Substitutions in a minibinder for a DeoR family regulator

The starting design is a 78-residue minibinder that rests its second and third helices against a DeoR family transcriptional regulator from Bacillales. Every structure and binding outcome here is computed, and none has been measured.

Target sequence: MNELVASIRSEKSPLSGQSHRSSGNFSTEVLPTGTKRLLWEVVGGGVDPYDITFDVKKDVSGGSDPTELSGVISGNTSKVINARSLYIANPSGAQSSFIVNVYVVL

Starting design: PPLLSLLRAARARLRALQRRIPPRRYRRFQRNMAANRRRRRARGNGNAITEDDLLDDELAVEIFIRTMERYLAARAAA

Here is the predicted structure of the unmutated complex.
Amino acid sequence: MNELVASIRSEKSPLSGQSHRSSGNFSTEVLPTGTKRLLWEVVGGGVDPYDITFDVKKDVSGGSDPTELSGVISGNTSKVINARSLYIANPSGAQSSFIVNVYVVL
Amino acid sequence: PPLLSLLRAARARLRALQRRIPPRRYRRFQRNMAANRRRRRARGNGNAITEDDLLDDELAVEIFIRTMERYLAARAAA
């Protein structure tokens, strides 16, 4: 059983010519002891969740925000990211807002 | 190994659900699994199957089963 550590609403793709993050911030700074991977799940979006891709960026002061993960699809796992502030960016494929659930994998 | 047994059980559950799943969604899931295998090969692991590969496959199947069960439940309630 995988523990949910974040559940974030992300807006669908931004309008043409406009650049912005698509979700509020969340944290993976503190994770359960023994966490080996993160598991990313998409719910909603008005389409098959597997049609939606997104990036994960670290919200830093000054300069460009680093991209921690690129082109994530529902059901993908990733390495552990320990970050105080992350957000969902550059969603593609959604017809409406969607939820990103982040689970730890021990 | 327990992990291989879990993967086999998850795949059996998926087969039992398969006739109720829209064929297009099932084919998309299959393509995603193939893409994941290609990414693992590109990391230079060759064709060897690791425990991490089995875990990733098992998790992908579990997420897909949950996604389809949600879809079917929503359809039945409508």

The binder's third helix crosses the target's strands, with hydrophobic contacts to target Leu39 and Val105 and salt bridges to target Arg37 and Glu41. Its second helix meets the target around Asp48, Tyr50 and Asp51.

Binder Asn36, in the second helix, grazes target Asn76. What is the predicted effect of Asn36 to Arg on binding? Strongly positive, and this variant becomes the current lead. The arginine only brushes target Gly75 and Asn76, while packing on target Tyr50 and Asp51 loosens, so the contacts do not explain the gain.

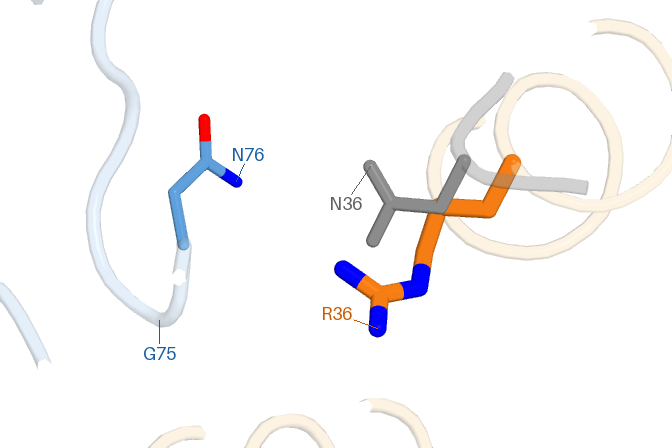
Asn36 to Arg near target Gly75 and Asn76, with the old side chain gray, the new one orange and target residues blue. Only one of the repeated predictions is pictured each time, with dashes for its possible hydrogen bonds; the text follows the consensus of the predictions, so the two can differ.

Binder Ala60, in the third helix, lightly touches target Tyr50 and Gly75. Is Ala60 to Met likely to harm binding? Yes, a large loss is predicted. The binder can no longer be placed reliably, perhaps because this spot has room only for a small side chain.

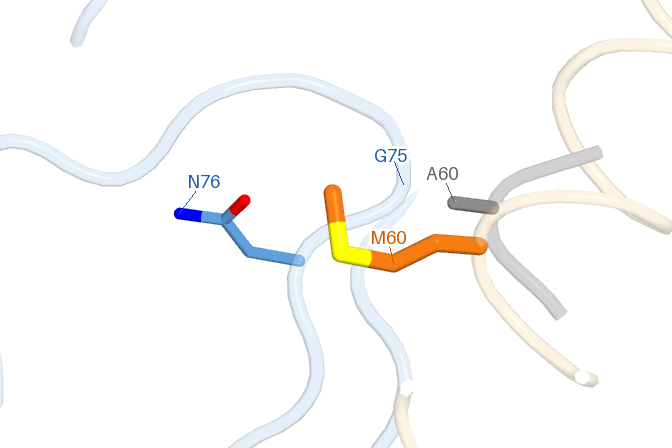
Ala60 to Met near target Gly75 and Asn76.

Along the third helix, binder Asp52 pairs with target Arg37, Ile63 rests on target Leu39, Glu41 and Gly75, and Phe64 meets target Tyr50. What follows from combining Asp52 to Glu, Ile63 to Val and Phe64 to Leu? Predicted binding becomes much weaker, with no dependable pose. Shrinking two hydrophobic side chains may leave gaps, but the effects cannot be separated.

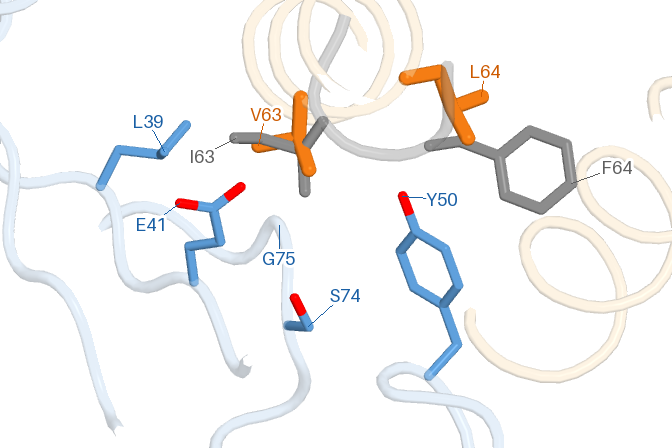
Ile63 to Val and Phe64 to Leu near target Leu39, Glu41, Tyr50 and Gly75.

Does Phe64 to Ile alone, at the contact with target Tyr50, leave binding unchanged? No, predicted binding falls sharply. Isoleucine still touches the tyrosine, and binder Arg25 gains a salt bridge to target Asp48, but a branched side chain probably cannot reproduce the fit between two aromatic rings.

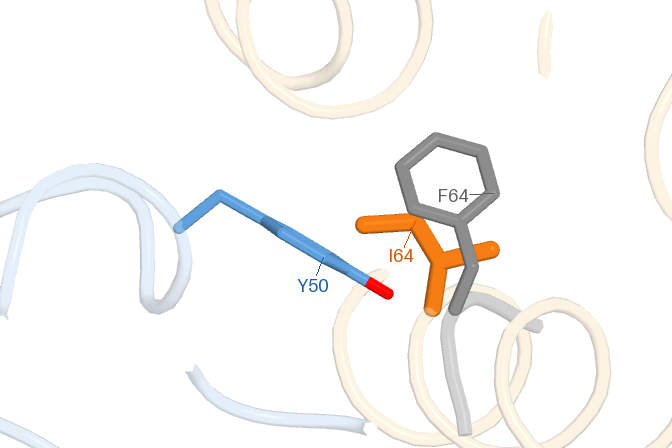
Phe64 to Ile beside target Tyr50.

Binder Asn32, in the second helix, skims target Tyr50 and Ile73, Asp52 pairs with target Arg37, and Ile65 has no lasting target contact. Would Asn32 to His, Asp52 to Glu and Ile65 to Val make a poorer binder? No, a better one is predicted, and all three enter the current lead. His32 lies against target Tyr50 and Ile73 and hydrogen-bonds to the tyrosine's backbone. Glu52 keeps the salt bridge and adds packing on target Arg37, while Val65 stays out of the interface. Either added contact could contribute.

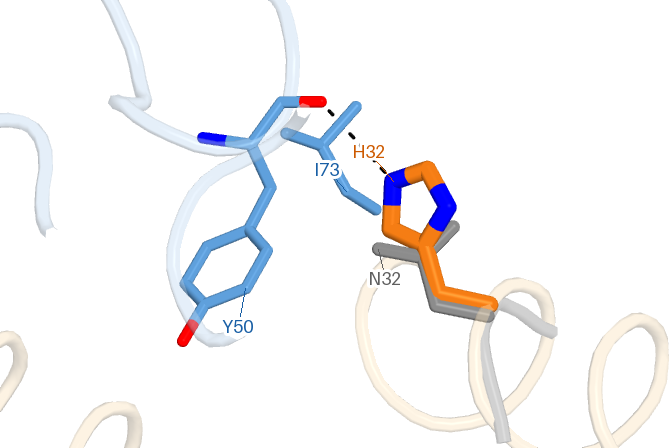
Asn32 to His beside target Tyr50 and Ile73.

Binder Leu55, in the third helix, rests on target Val105. Is it true that Leu55 to Asp binds more poorly than the current lead? Yes, as modelled. Aspartate trades that contact for a salt bridge to target Arg37, which apparently does not repay the lost hydrophobic packing.

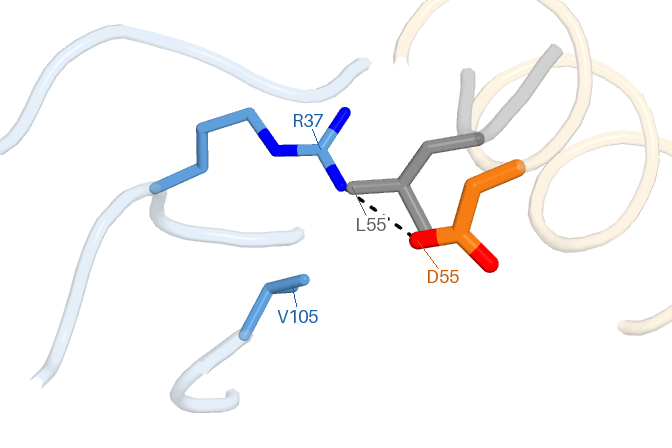
Leu55 to Asp near target Arg37 and Val105.

Further along that helix, binder Thr67 sits against target Pro49 and Tyr50. What is the predicted effect of Thr67 to Tyr? Strongly negative. Tyrosine keeps the proline contact and hydrogen-bonds to target Ser74 and the Val42 backbone, but it leaves target Tyr50, and binder Arg70 comes off target Val43. Its bulk may disturb the surrounding fit.

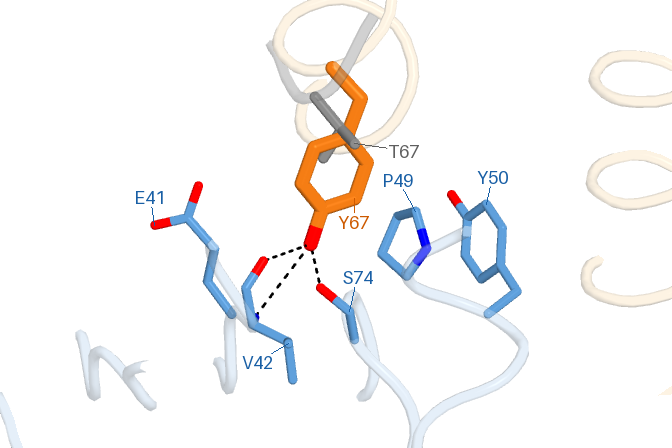
Thr67 to Tyr among target Val42, Pro49, Tyr50 and Ser74.

Binder Arg28, in the second helix, touches target Tyr50 and pairs with target Asp51. Ala60 lies near target Tyr50 and Gly75, and binder Arg66 hydrogen-bonds to target Tyr103. Are Arg28 to Tyr, Ala60 to Glu and Arg66 to Lys together likely to be harmful? Yes, predicted binding is far worse and the pose is uncertain. A lost salt bridge, crowding at position 60 or lysine's shorter reach could each matter.

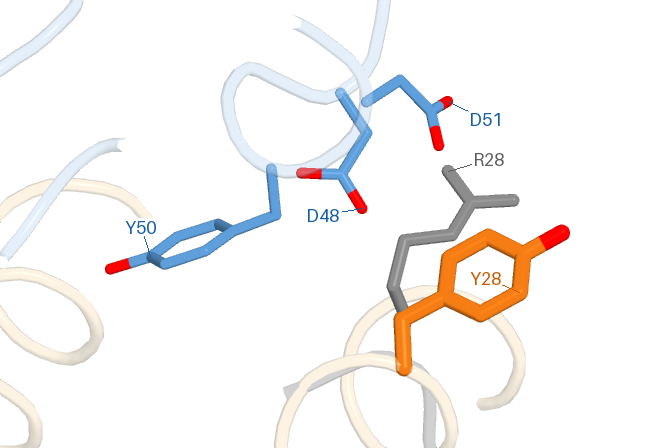
Arg28 to Tyr near target Asp48, Tyr50 and Asp51, with the variant laid onto the earlier design's pose.

What consequence does Arg66 to Thr have, at the third helix's hydrogen bond to target Tyr103? Predicted binding becomes much weaker, and no convincing complex forms. Threonine is probably too short to reach that tyrosine, and it offers no charge to nearby target Glu41.

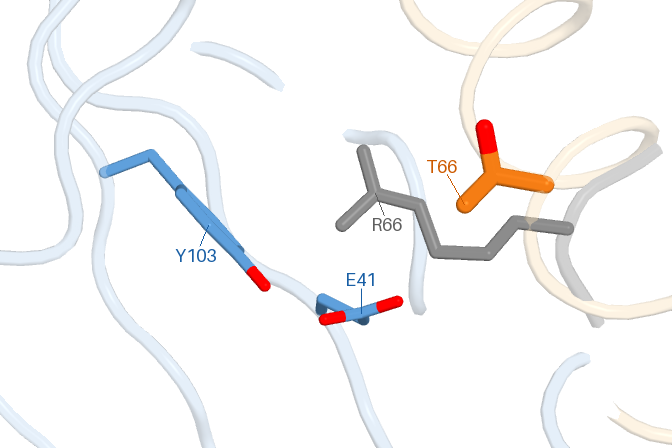
Arg66 to Thr near target Glu41 and Tyr103.

Binder Ala60 grazes target Tyr50 and Gly75, Glu62 brushes target Asn2, and Arg66 bonds to target Tyr103. Do Ala60 to Tyr, Glu62 to Tyr and Arg66 to Glu leave binding unchanged? No, computed binding drops steeply, without a trustworthy pose. Bulk at position 60 and repulsion between Glu66 and target Glu41 are both plausible causes.

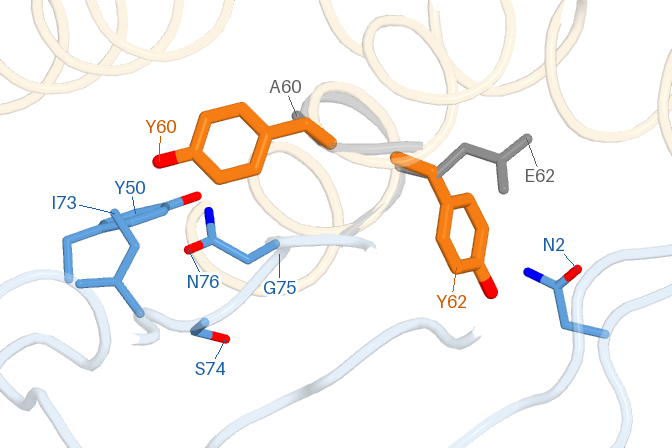
Ala60 to Tyr and Glu62 to Tyr near target Asn2, Tyr50 and Gly75.

Binder Glu52 pairs with target Arg37, Ile63 covers target Leu39, Glu41 and Gly75, and Thr67 meets target Pro49 and Tyr50. Suppose Glu52 to Trp, Ile63 to Tyr and Thr67 to Phe were present: would the binder be poorer? Yes, a poorer one is predicted. The rings keep those packing partners, and Tyr63 adds contact with target Tyr50 and hydrogen bonds to target Glu41 and Ser74. However, position 52 loses its salt bridge and the pose shifts, separating binder Leu59 from target Leu39 and binder Arg70 from target Glu41 and Val43. The combined bulk may displace the helix.

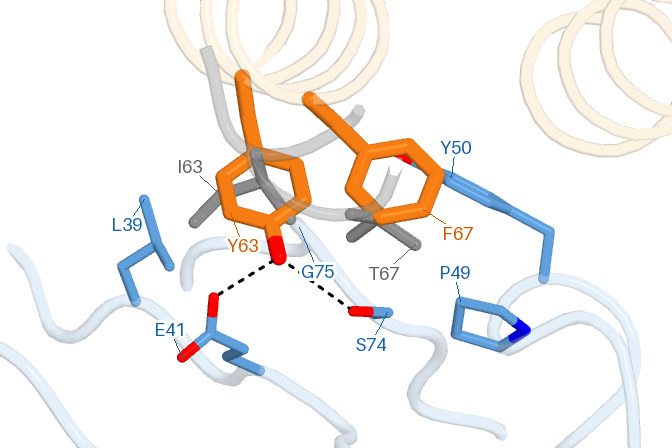
Ile63 to Tyr and Thr67 to Phe among target Leu39, Glu41, Pro49, Tyr50 and Ser74.

In the current lead, Phe64 both leans on target Tyr50 and makes a backbone hydrogen bond with it. Would a colleague be justified in expecting Phe64 to Ile to bind more poorly in this setting? Yes, the predicted loss is again large. Isoleucine retains packing but not the hydrogen bond, suggesting that the ring helps seat the tyrosine.

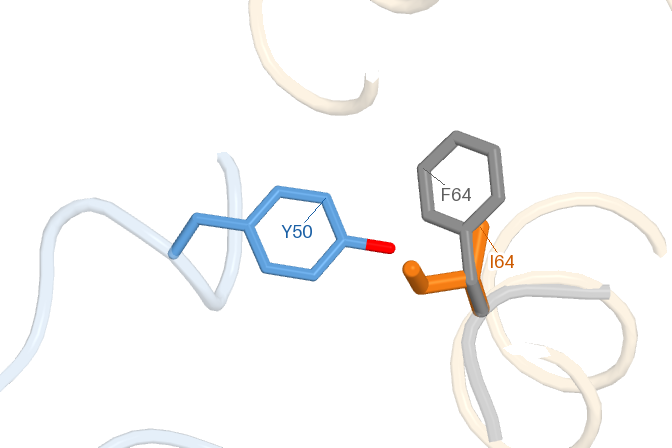
Phe64 to Ile against target Tyr50.

Binder Arg28 engages target Tyr50 and Asp51, Arg66 bonds to target Tyr103, and Arg70 pairs with target Glu41 while touching target Val43. What is the predicted effect of Arg28 to Gln, Arg66 to Leu and Arg70 to Pro? Strongly negative, leaving the binder's placement in doubt. Three positive charges disappear opposite acidic target residues, and proline may distort the third helix, but no single cause is isolated.

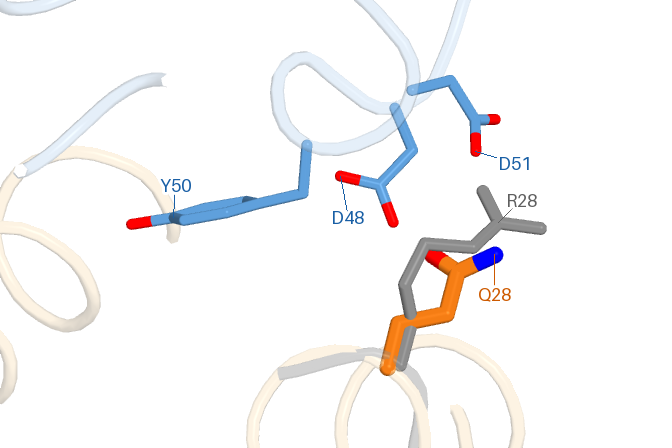
Arg28 to Gln near target Asp48, Tyr50 and Asp51, with the variant laid onto the earlier design's pose.

Binder Val65, in the third helix, has no persistent target contact. Is Val65 to Ile likely to be harmful? No, it is predicted to be beneficial, and the current lead takes back isoleucine while keeping His32, Arg36 and Glu52. Ile65 also stays clear of the target, so contacts do not account for the improvement.

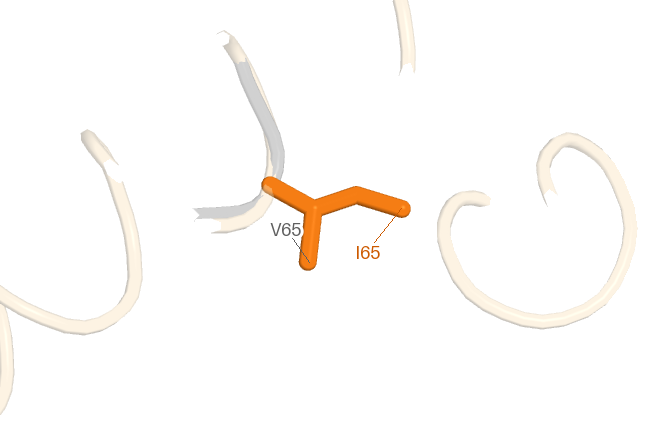
Val65 to Ile, with no target residue close enough to draw.

What does Phe64 to Glu do, replacing the ring beside target Tyr50? Predicted binding becomes much weaker. Glutamate scarcely reaches the tyrosine, which also loses its hydrogen bond from binder His32 and its packing with binder Thr67, and binder Arg25 leaves target Asp48. Phenylalanine seems to support this whole cluster.

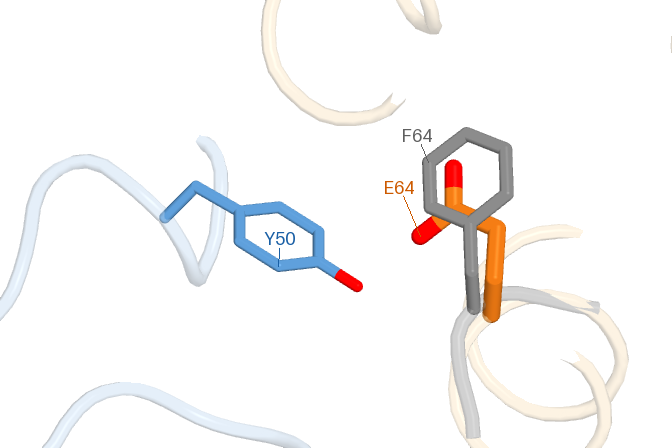
Phe64 to Glu beside target Tyr50.

Binder His32 nestles against target Tyr50 and Ile73 and bonds to the tyrosine's backbone. Does His32 to Asn leave binding unchanged? No, predicted binding goes down. Asparagine only skims those residues, and packing is lost between binder Phe29 and target Tyr50 and between binder Arg28 and target Asp51. This isolates a benefit of histidine, probably from supplying both a ring and a hydrogen bond.

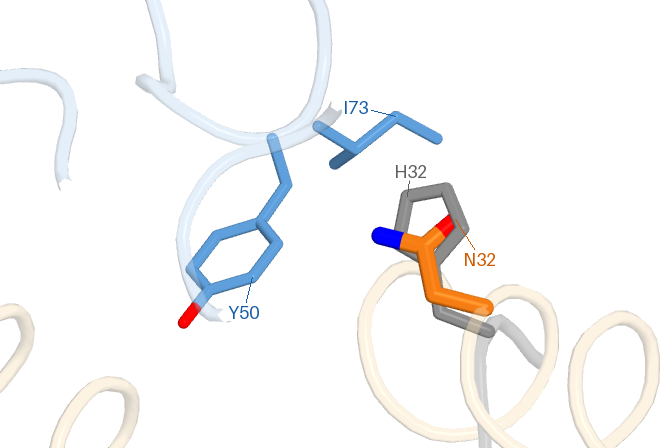
His32 to Asn beside target Tyr50 and Ile73.

Binder Asp56, in the third helix, forms a salt bridge with target Arg37 and a hydrogen bond with target Thr77. Would Asp56 to Gln make a poorer binder? No, it is predicted to be about as good, and the current lead stands. Glutamine keeps only the hydrogen bond, and binder Arg28 loses packing on target Asp51. The salt bridge may be dispensable because binder Glu52 also pairs with that target arginine.

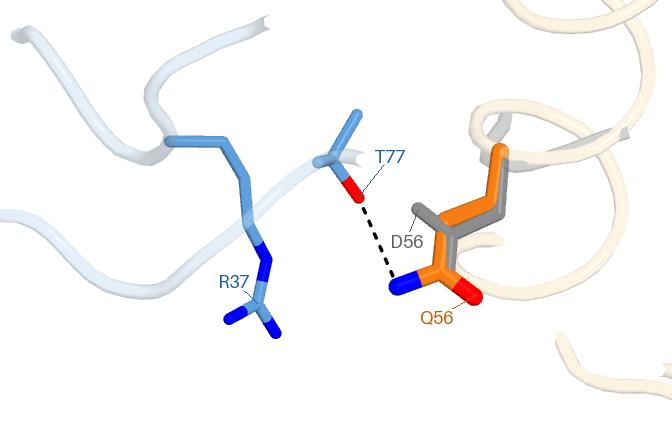
Asp56 to Gln near target Arg37 and Thr77.

One turn along, binder Leu59 covers target Leu39 and Val105. Is it true that Leu59 to Met binds more poorly? No, predicted binding is comparable, and leucine stays. Methionine keeps both contacts and adds target Thr77, while binder Arg28 loses packing on target Asp51. Either hydrophobic side chain appears to fit.

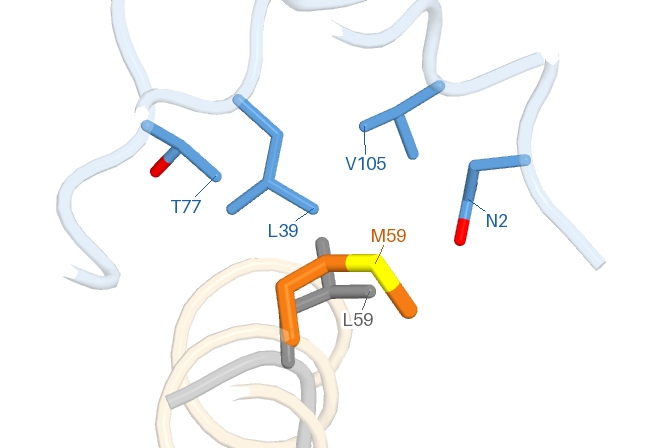
Leu59 to Met among target Asn2, Leu39, Thr77 and Val105.

What is the predicted effect of Phe64 to Arg, at the ring's contact with target Tyr50? Negative. Arginine lies along the tyrosine and gains a salt bridge to target Asp48, but the hydrogen bonds from positions 32 and 64 disappear, as does some packing by binder Arg25 and Arg28. Its flat, charged tip seems only a partial substitute for the ring.

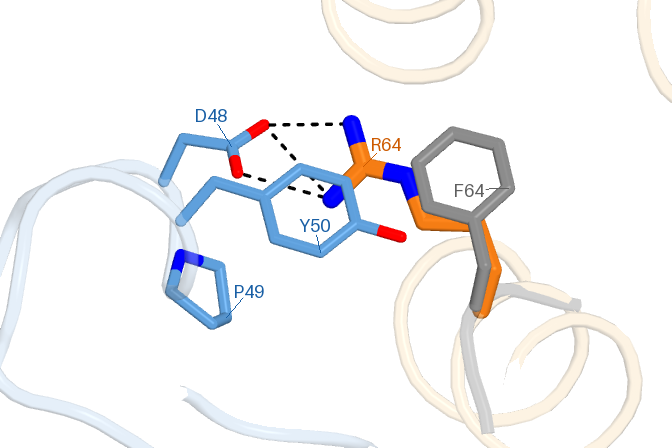
Phe64 to Arg near target Asp48, Pro49 and Tyr50.

The best design overall carries Asn32 to His, Asn36 to Arg and Asp52 to Glu. It has a confidently modelled interface and is predicted to bind far better than the start.

Final design: PPLLSLLRAARARLRALQRRIPPRRYRRFQRHMAARRRRRRARGNGNAITEEDLLDDELAVEIFIRTMERYLAARAAA

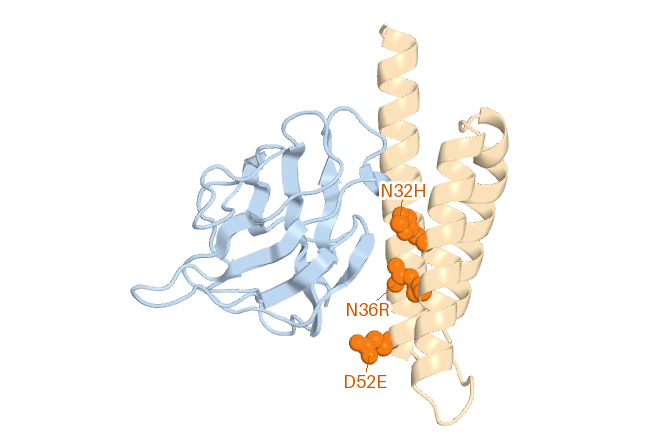
The final complex, with the target pale blue, the binder pale orange and side chains that differ from the start as orange spheres.

The predictions favor a binder that surrounds target Tyr50 with phenylalanine at position 64 and histidine at 32, keeping alanine at 60 and a compact threonine at 67. Over the target's strands they favor hydrophobic side chains: leucine at 55, leucine or methionine at 59, and isoleucine at 63, although 63 is only varied in combinations. Arginine is favored at 66, facing target Glu41 and Tyr103, and at 36, for reasons the contacts leave open. Binder Arg28, Glu52 and Arg70 complement target charges, though their separate worth is untested, and position 56 tolerates neutral glutamine. The predictions argue against bulk at 60 or 67, replacing the ring at 64, shortening 66, and trading hydrophobic packing for a new salt bridge.